Designing a nanobody against a Salinivibrio UPF0033 protein

A cysteine stands apart in the site considered here: it lies in a loop, while the other residues of the site lie in helices that present a mix of hydrophobic and charged side chains. The target is a UPF0033 domain-containing protein from Salinivibrio, possibly just one domain of it, and the binder is a 123-residue nanobody. All structures and effects on binding described here come from computational prediction, not from experiment.

Target sequence: MECQTLDLRAHVCPMALLLAKRAAASLRAGEQLVILLGDQGAKNDIPTYFTREGFTIAWLDTPASRLHVTKQ

Starting nanobody: QVQLVESGGGLVQAGGSLRLSCAASGRSISSYTMAWFRQAPGKEREFVAAVDLIDFTEYADSVKGRFTISRDNAKNTVFLQMNSLKPEDTAVYYCAAGSYGVSYDRASDYAYWGQGTQVTVSS

Structure prediction before any mutation:
Amino acid sequence: MECQTLDLRAHVCPMALLLAKRAAASLRAGEQLVILLGDQGAKNDIPTYFTREGFTIAWLDTPASRLHVTKQ
Amino acid sequence: QVQLVESGGGLVQAGGSLRLSCAASGRSISSYTMAWFRQAPGKEREFVAAVDLIDFTEYADSVKGRFTISRDNAKNTVFLQMNSLKPEDTAVYYCAAGSYGVSYDRASDYAYWGQGTQVTVSS
């Protein structure tokens, strides 16, 4: 599966969330993004943002570090 | 706490241009997502444009290519350059400030608001 990946493991909020928002702005309906997260704040804030925006989200691993985001 | 004061509104002919300013005080706008919304009589407030902390911009489809949002952190001021104005752009224009976590086009996410400036575009 060829899915775009955004590596934010080196970033904390606000930068982590801002970069995620920018990457997602180019997504069309049905397109996907996998976001790699390290910071606990980002792991709380980024899924919250995308859920509010109507994206479908899922963690791909346990413990959570790879967030799969699909634009509806 | 941040205070926002809009200026630059007025009457302009269709096809004309106008530049709105939003002067902020109390806190630096460098820490905020800044946005413009507008409200015409009898209509709901609608999103116009936003610029975030890393200068990423978002526009309503109705203004893309005609309006440009910008900010000058040194002057603590946000601008809206409005070109190719149409009568449909007639509204009170509001400046807003919100956290980095706002949804750009969701008015309820913005914590601070100006009093508004009237823009009237005549035929």

Numbering runs sequentially along each chain and follows no antibody scheme. The nanobody engages the target through two loops. CDR2 lies against target P14, M15, L18, R22 and A25, while CDR3 reaches the cysteine, C13, along with P14, L17, K21, D45, R52 and E53. Every mutation is in the nanobody, and each mutant is compared with the current lead, which at first is the starting design.

We begin with D55G, in CDR2, where the aspartate makes no consistent contact with the target. The mutant ranks lower, and no reliable complex is predicted. Contacts do not explain this. The aspartate may help shape the loop, a job that flexible glycine would do less well.

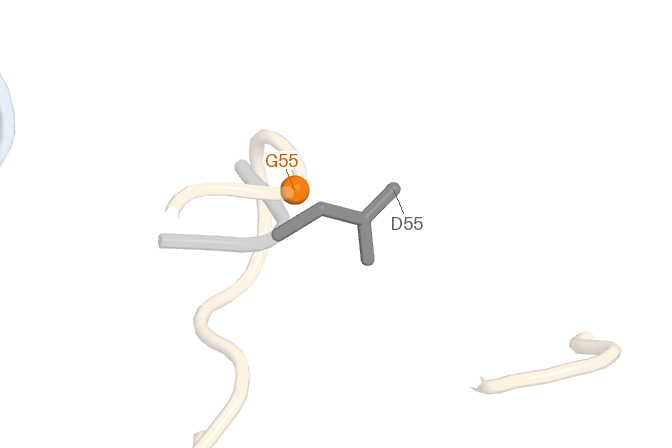
D55G, with no target residue near enough to draw; close-ups show the old side chain in gray, the new one in orange and target residues in blue. In every panel, a dashed line is a polar contact in that particular model; the discussion ignores those that don't recur across predictions.

I54Y changes the neighboring isoleucine, which rests against target M15 and L18. This mutant ranks far lower, and its position on the target is uncertain. Plausibly the patch suits a compact aliphatic group and cannot accommodate a long aromatic ring with a polar tip.

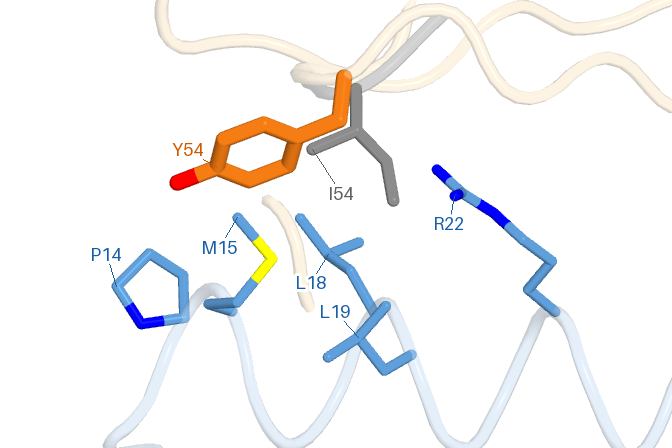
I54Y beside target P14, M15, L18, L19 and R22.

In CDR3, Y100P replaces a tyrosine that lies against target C13, P14 and L17, hydrogen bonds to D45 and shares a backbone hydrogen bond with K21. The result ranks far lower, with no dependable binding mode. Proline offers neither the broad ring nor the hydroxyl, and it constrains the backbone, so several interactions probably suffer together.

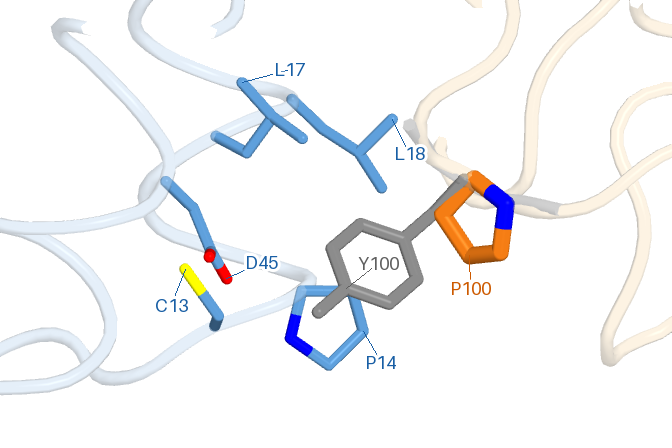
Y100P with target C13, P14, L17, L18 and D45.

G101P alters a glycine that only grazes target L17, K21, Y49 and R52. It ranks far below the current lead and yields no convincing complex. Since there is little contact to lose, the likely cause is the backbone: proline lacks an amide hydrogen and excludes many conformations that other residues can adopt.

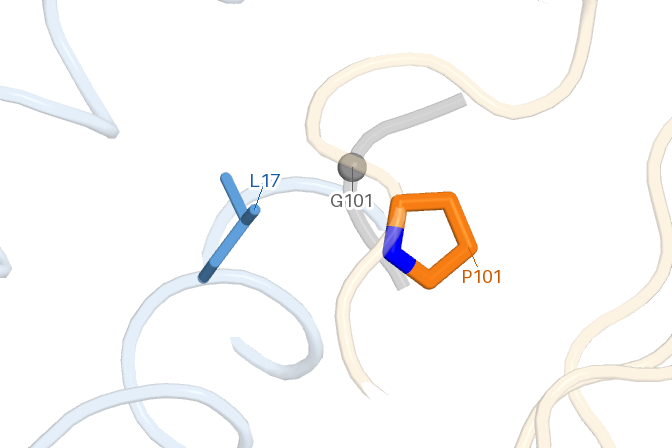
G101P near target L17.

Y100K/V102I exchanges the tyrosine over target C13, P14 and L17, along with a valine that has a backbone hydrogen bond to target K21. The pair ranks far lower, and no placement is trustworthy. Lysine is a poor substitute for a flat ring on a nonpolar surface, but the isoleucine may share responsibility.

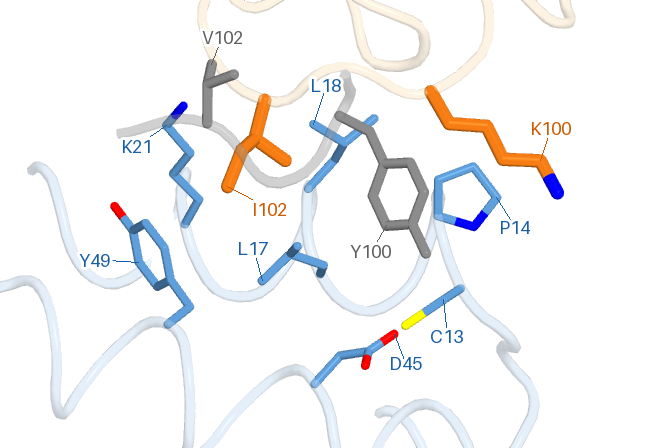
Y100K/V102I with target C13, P14, L17, L18, K21, D45 and Y49.

D52E lengthens a CDR2 aspartate that sits against target L18. The mutant falls far lower in rank and has no well-defined pose. The charge is unchanged, which suggests that the length or exact geometry of this side chain matters.

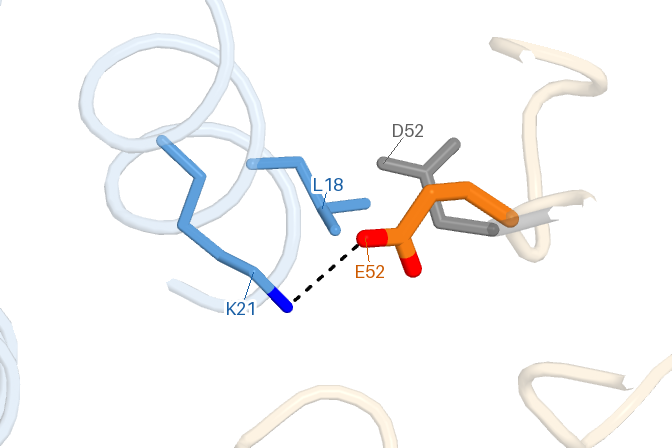
D52E next to target L18 and K21.

D109I replaces the CDR3 aspartate that forms a salt bridge with target R52. It ranks far lower, and the predicted complex becomes unreliable. Isoleucine cannot pair with an arginine's charge, so loss of the bridge is a reasonable explanation.

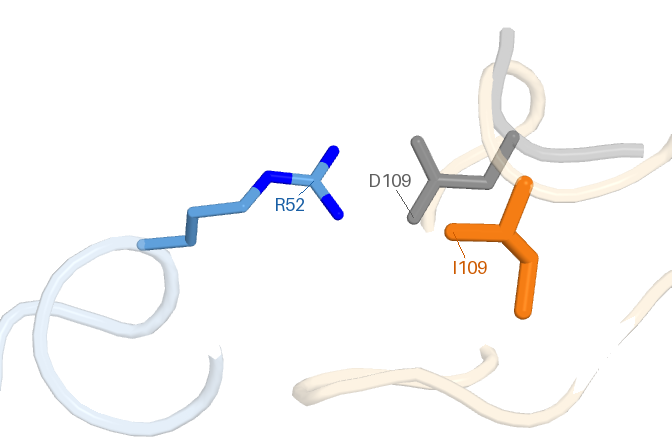
D109I and target R52, with the mutant overlaid on the earlier design's pose.

I54G removes the side chain that touches target M15 and L18. This too ranks far lower, without a credible pose. Glycine presumably leaves the patch uncovered and loosens the loop. Taken with the tyrosine mutant, it suggests a need for a hydrophobic group of about isoleucine's size.

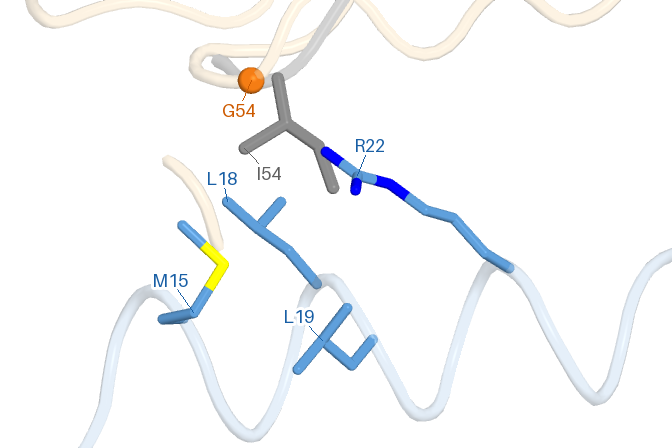
I54G facing target M15, L18, L19 and R22.

S103I changes a CDR3 serine that hydrogen bonds to target E53. The mutant ranks higher and becomes the current lead. The hydrogen bond is gone, and isoleucine instead nestles against target Y49, R52 and E53. Arginine and glutamate have hydrocarbon stems beneath their charged tips, and covering these and the tyrosine ring seems to be worth more than the serine's bond.

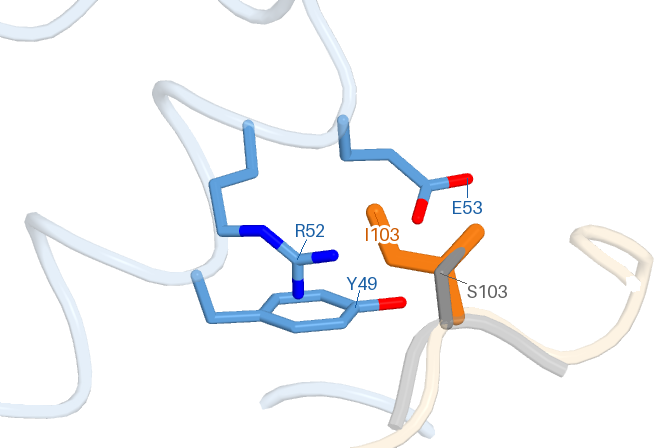
S103I against target Y49, R52 and E53.

R106E reverses the charge of a CDR3 arginine that hydrogen bonds to the backbone of target R52 while lying near its positive side chain. The mutant ranks far lower, with no secure placement. Relieving the repulsion looks attractive on paper, but glutamate cannot donate a hydrogen bond to a backbone carbonyl, and it may also repel target E53 or the nanobody's own D109.

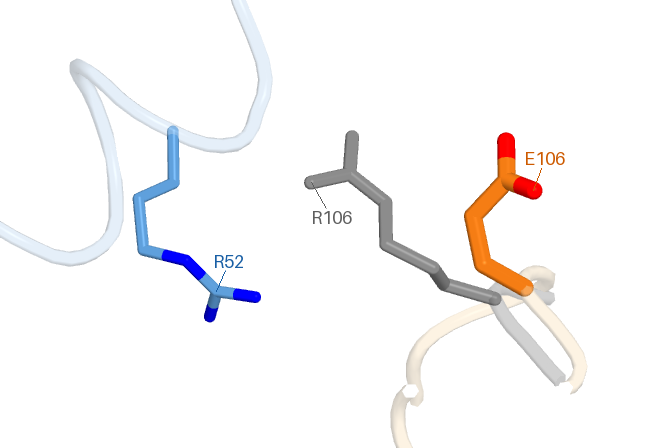
R106E and target R52, with the mutant overlaid on the earlier design's pose.

D109S puts a small polar residue in place of the salt-bridge partner of target R52. Its rank is far lower, and the pose is again uncertain. As neither isoleucine nor serine can stand in, polarity alone appears insufficient and the negative charge probably matters.

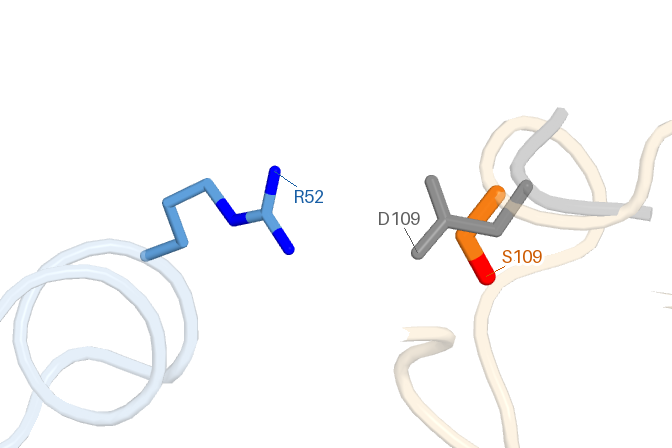
D109S near target R52.

L53E/V102S changes both loops. In the current lead, nanobody L53 touches target L18, and V102 has its backbone hydrogen bond to target K21. This mutant ranks far higher and takes over as the current lead, retaining S103I. The new glutamate still touches L18, the serine keeps the backbone bond, and nanobody Y100 now reaches L18 as well. Such modest contact changes do not account for so large a gain. Polar side chains may suit these positions, or the loops may settle better, but neither mutation can be credited separately.

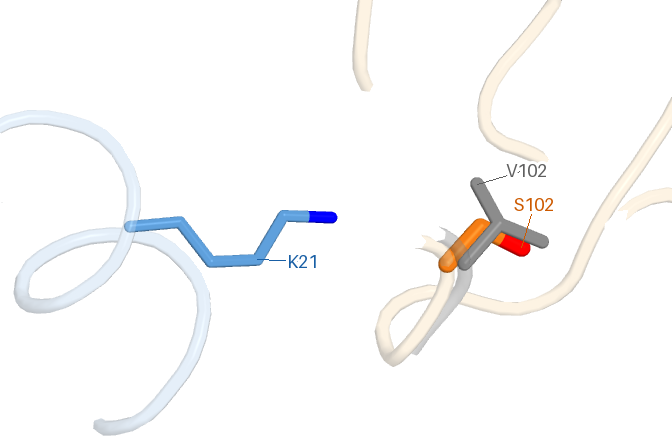
The V102S mutation of L53E/V102S, beside target K21.

F56W/Y104I alters two aromatics: F56 in CDR2, which covers target R22 and A25, and Y104 in CDR3, which leans on target K21. The combination ranks lower. Tryptophan keeps the phenylalanine's partners and nanobody I54 gains a backbone hydrogen bond with R22, but I104 has no lasting contact. Losing the ring against the lysine is a plausible cost, although the tryptophan may contribute.

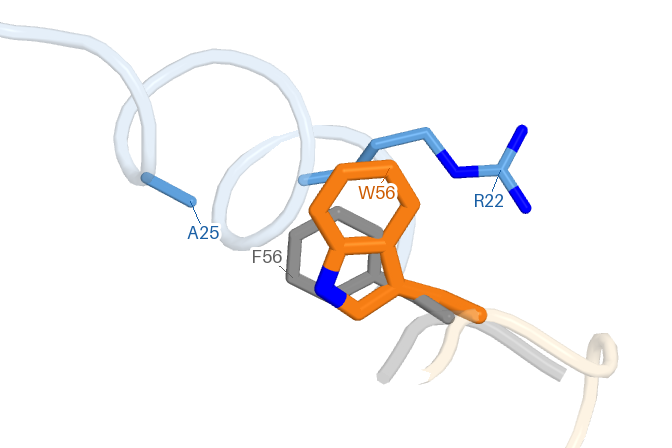
The F56W mutation of F56W/Y104I, with target R22 and A25.

Y100R/S102G replaces the tyrosine now spread over target C13, P14, L17 and L18, and the adjacent serine; both have backbone hydrogen bonds with target K21. It ranks far lower, and no dependable complex emerges. Every mutant lacking Y100 has fared this way, consistent with a need for its ring, though here glycine could also make the loop too mobile.

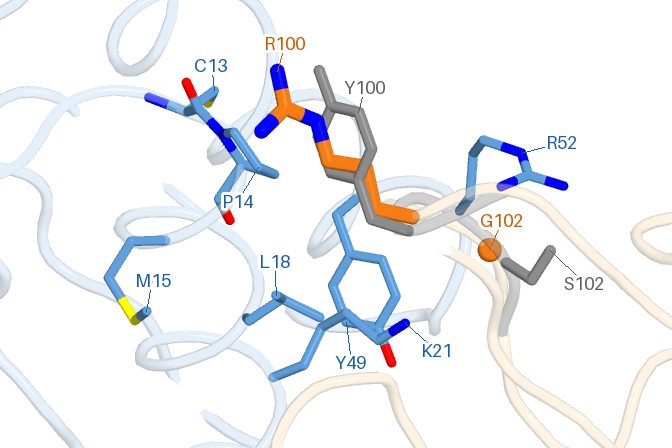
Y100R/S102G overlaid on the earlier design's pose, with target C13, P14, M15, L18, K21, Y49 and R52.

D52W puts a large aromatic where the nanobody's aspartate meets target L18. The mutant ranks far lower and cannot be placed reliably. A nearby leucine does not guarantee room for a hydrophobic group. Glutamate and tryptophan differ in chemistry but both exceed aspartate in size, which points to tight space or a specific structural role.

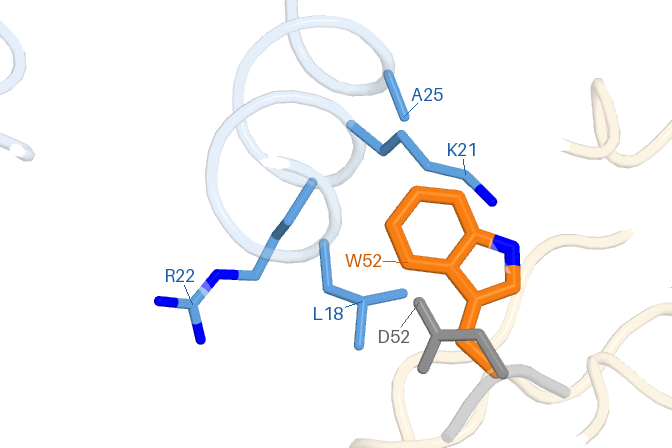
D52W with target L18, K21, R22 and A25.

S102E/D109E changes the serine whose backbone bonds to target K21 and the aspartate paired with target R52. The pair ranks far lower, without a well-supported pose. The longer acid at 109 may misalign the salt bridge, or glutamate may crowd position 102. Either way, putting acids near basic residues is not enough in itself.

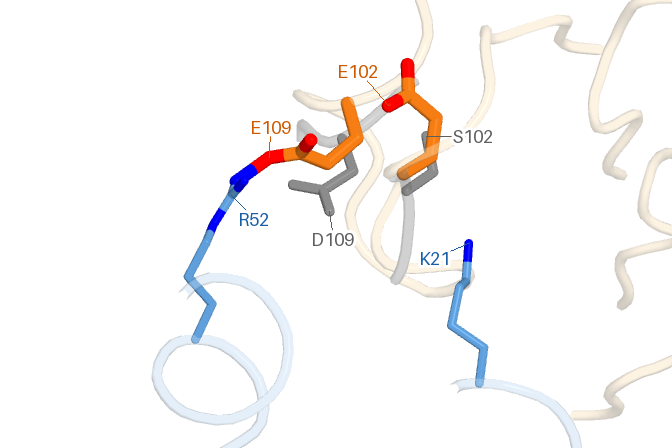
S102E/D109E beside target K21 and R52.

G101K adds a long, positive side chain where glycine makes only glancing contact with target L17, K21, Y49 and R52. It ranks higher, so the current lead now includes it. K101 forms a salt bridge with target D45 and has a backbone hydrogen bond with target R52. Lysine appears to have the reach to exploit that acid. There is evidently room for a side chain here, supporting the idea that proline's difficulty lies in the backbone.

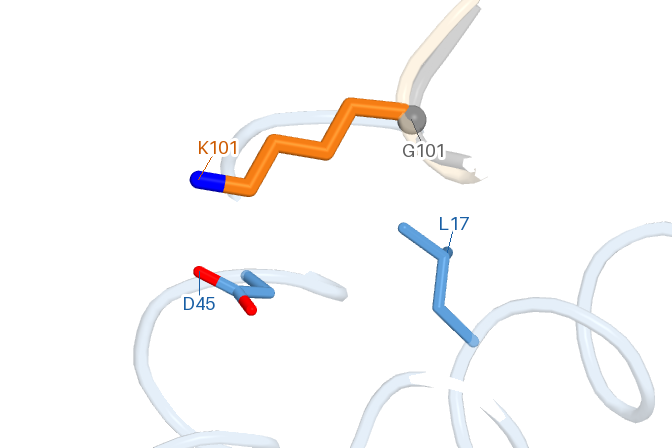
G101K with target L17 and D45.

F56A/I103V shrinks the phenylalanine over target R22 and A25 and the isoleucine against target Y49, R52 and E53. This mutant ranks lower. Valine keeps the same partners, while alanine retains R22 but loses A25, and nanobody I54 picks up contacts with target L19 and R22. Reduced coverage of the surface is the likely cost, though it cannot be assigned to one mutation.

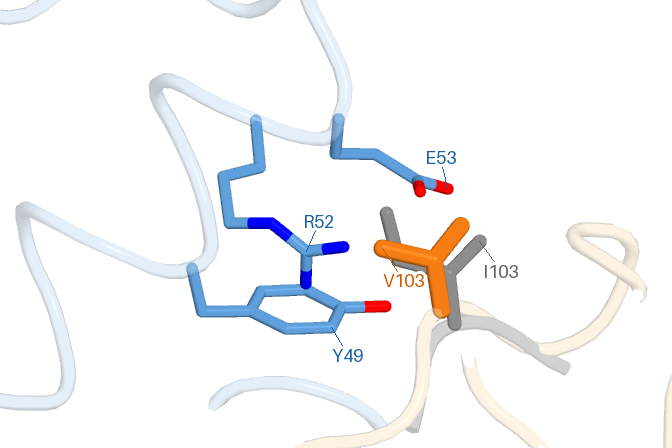
The I103V mutation of F56A/I103V, against target Y49, R52 and E53.

I103W enlarges that same isoleucine on target Y49, R52 and E53. The mutant ranks far lower. Tryptophan touches target K21, Y49, E53 and F55 and has a backbone hydrogen bond with Y49, but its neighbors are disturbed. Nanobody R106 gains a salt bridge with target E53, while D109 comes close to that same negative charge. Nanobody Y100 loses target C13, and both Y100 and K101 lose their bonds to target D45. The bulky ring seems to displace CDR3, making new contacts at the expense of more valuable ones.

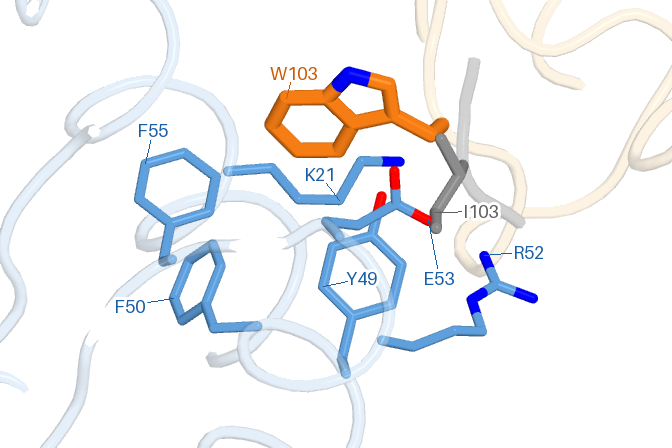
I103W among target K21, Y49, F50, R52, E53 and F55.

The best design overall is therefore L53E/G101K/V102S/S103I. It ranks far higher than the starting nanobody, and its interface is predicted with confidence.

Final nanobody: QVQLVESGGGLVQAGGSLRLSCAASGRSISSYTMAWFRQAPGKEREFVAAVDEIDFTEYADSVKGRFTISRDNAKNTVFLQMNSLKPEDTAVYYCAAGSYKSIYDRASDYAYWGQGTQVTVSS

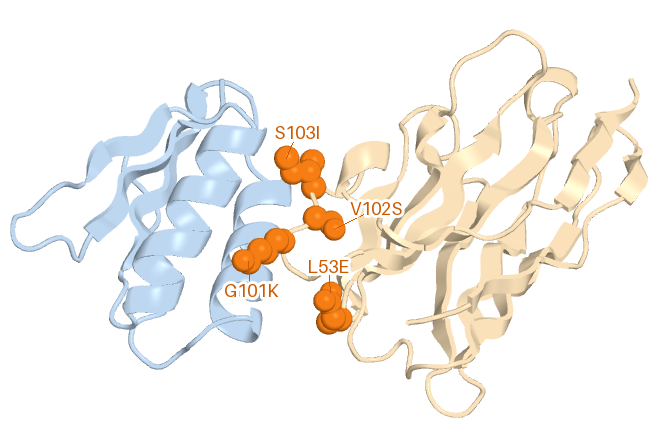
The final complex, with the target in pale blue, the nanobody in pale orange and side chains that differ from the start as orange spheres.

The predictions favor a binder that covers this target's nonpolar surface with side chains of well-matched size. In CDR3, that means tyrosine at 100, lying over target C13, P14, L17 and L18 and bonding to D45, and a medium aliphatic residue such as isoleucine at 103, against target Y49, R52 and E53. In CDR2, it means isoleucine at 54 on target M15 and L18, with the short aspartate kept at 52. F56 over target R22 and A25 and Y104 on target K21 are also worth keeping, although they are tested only in double mutants.

Around this core, the predictions favor precisely placed polar groups: lysine at 101 for target D45, aspartate at 109 for target R52, and arginine at 106 for the backbone of that same residue. Glutamate at 53 and serine at 102 are favored as a pair, with the backbone bond to target K21 preserved. They disfavor proline at 100 or 101, glycine at 54 or 55, larger residues at 52, bulky aromatics at 54 or 103, and removal or reversal of the charges that face target R52.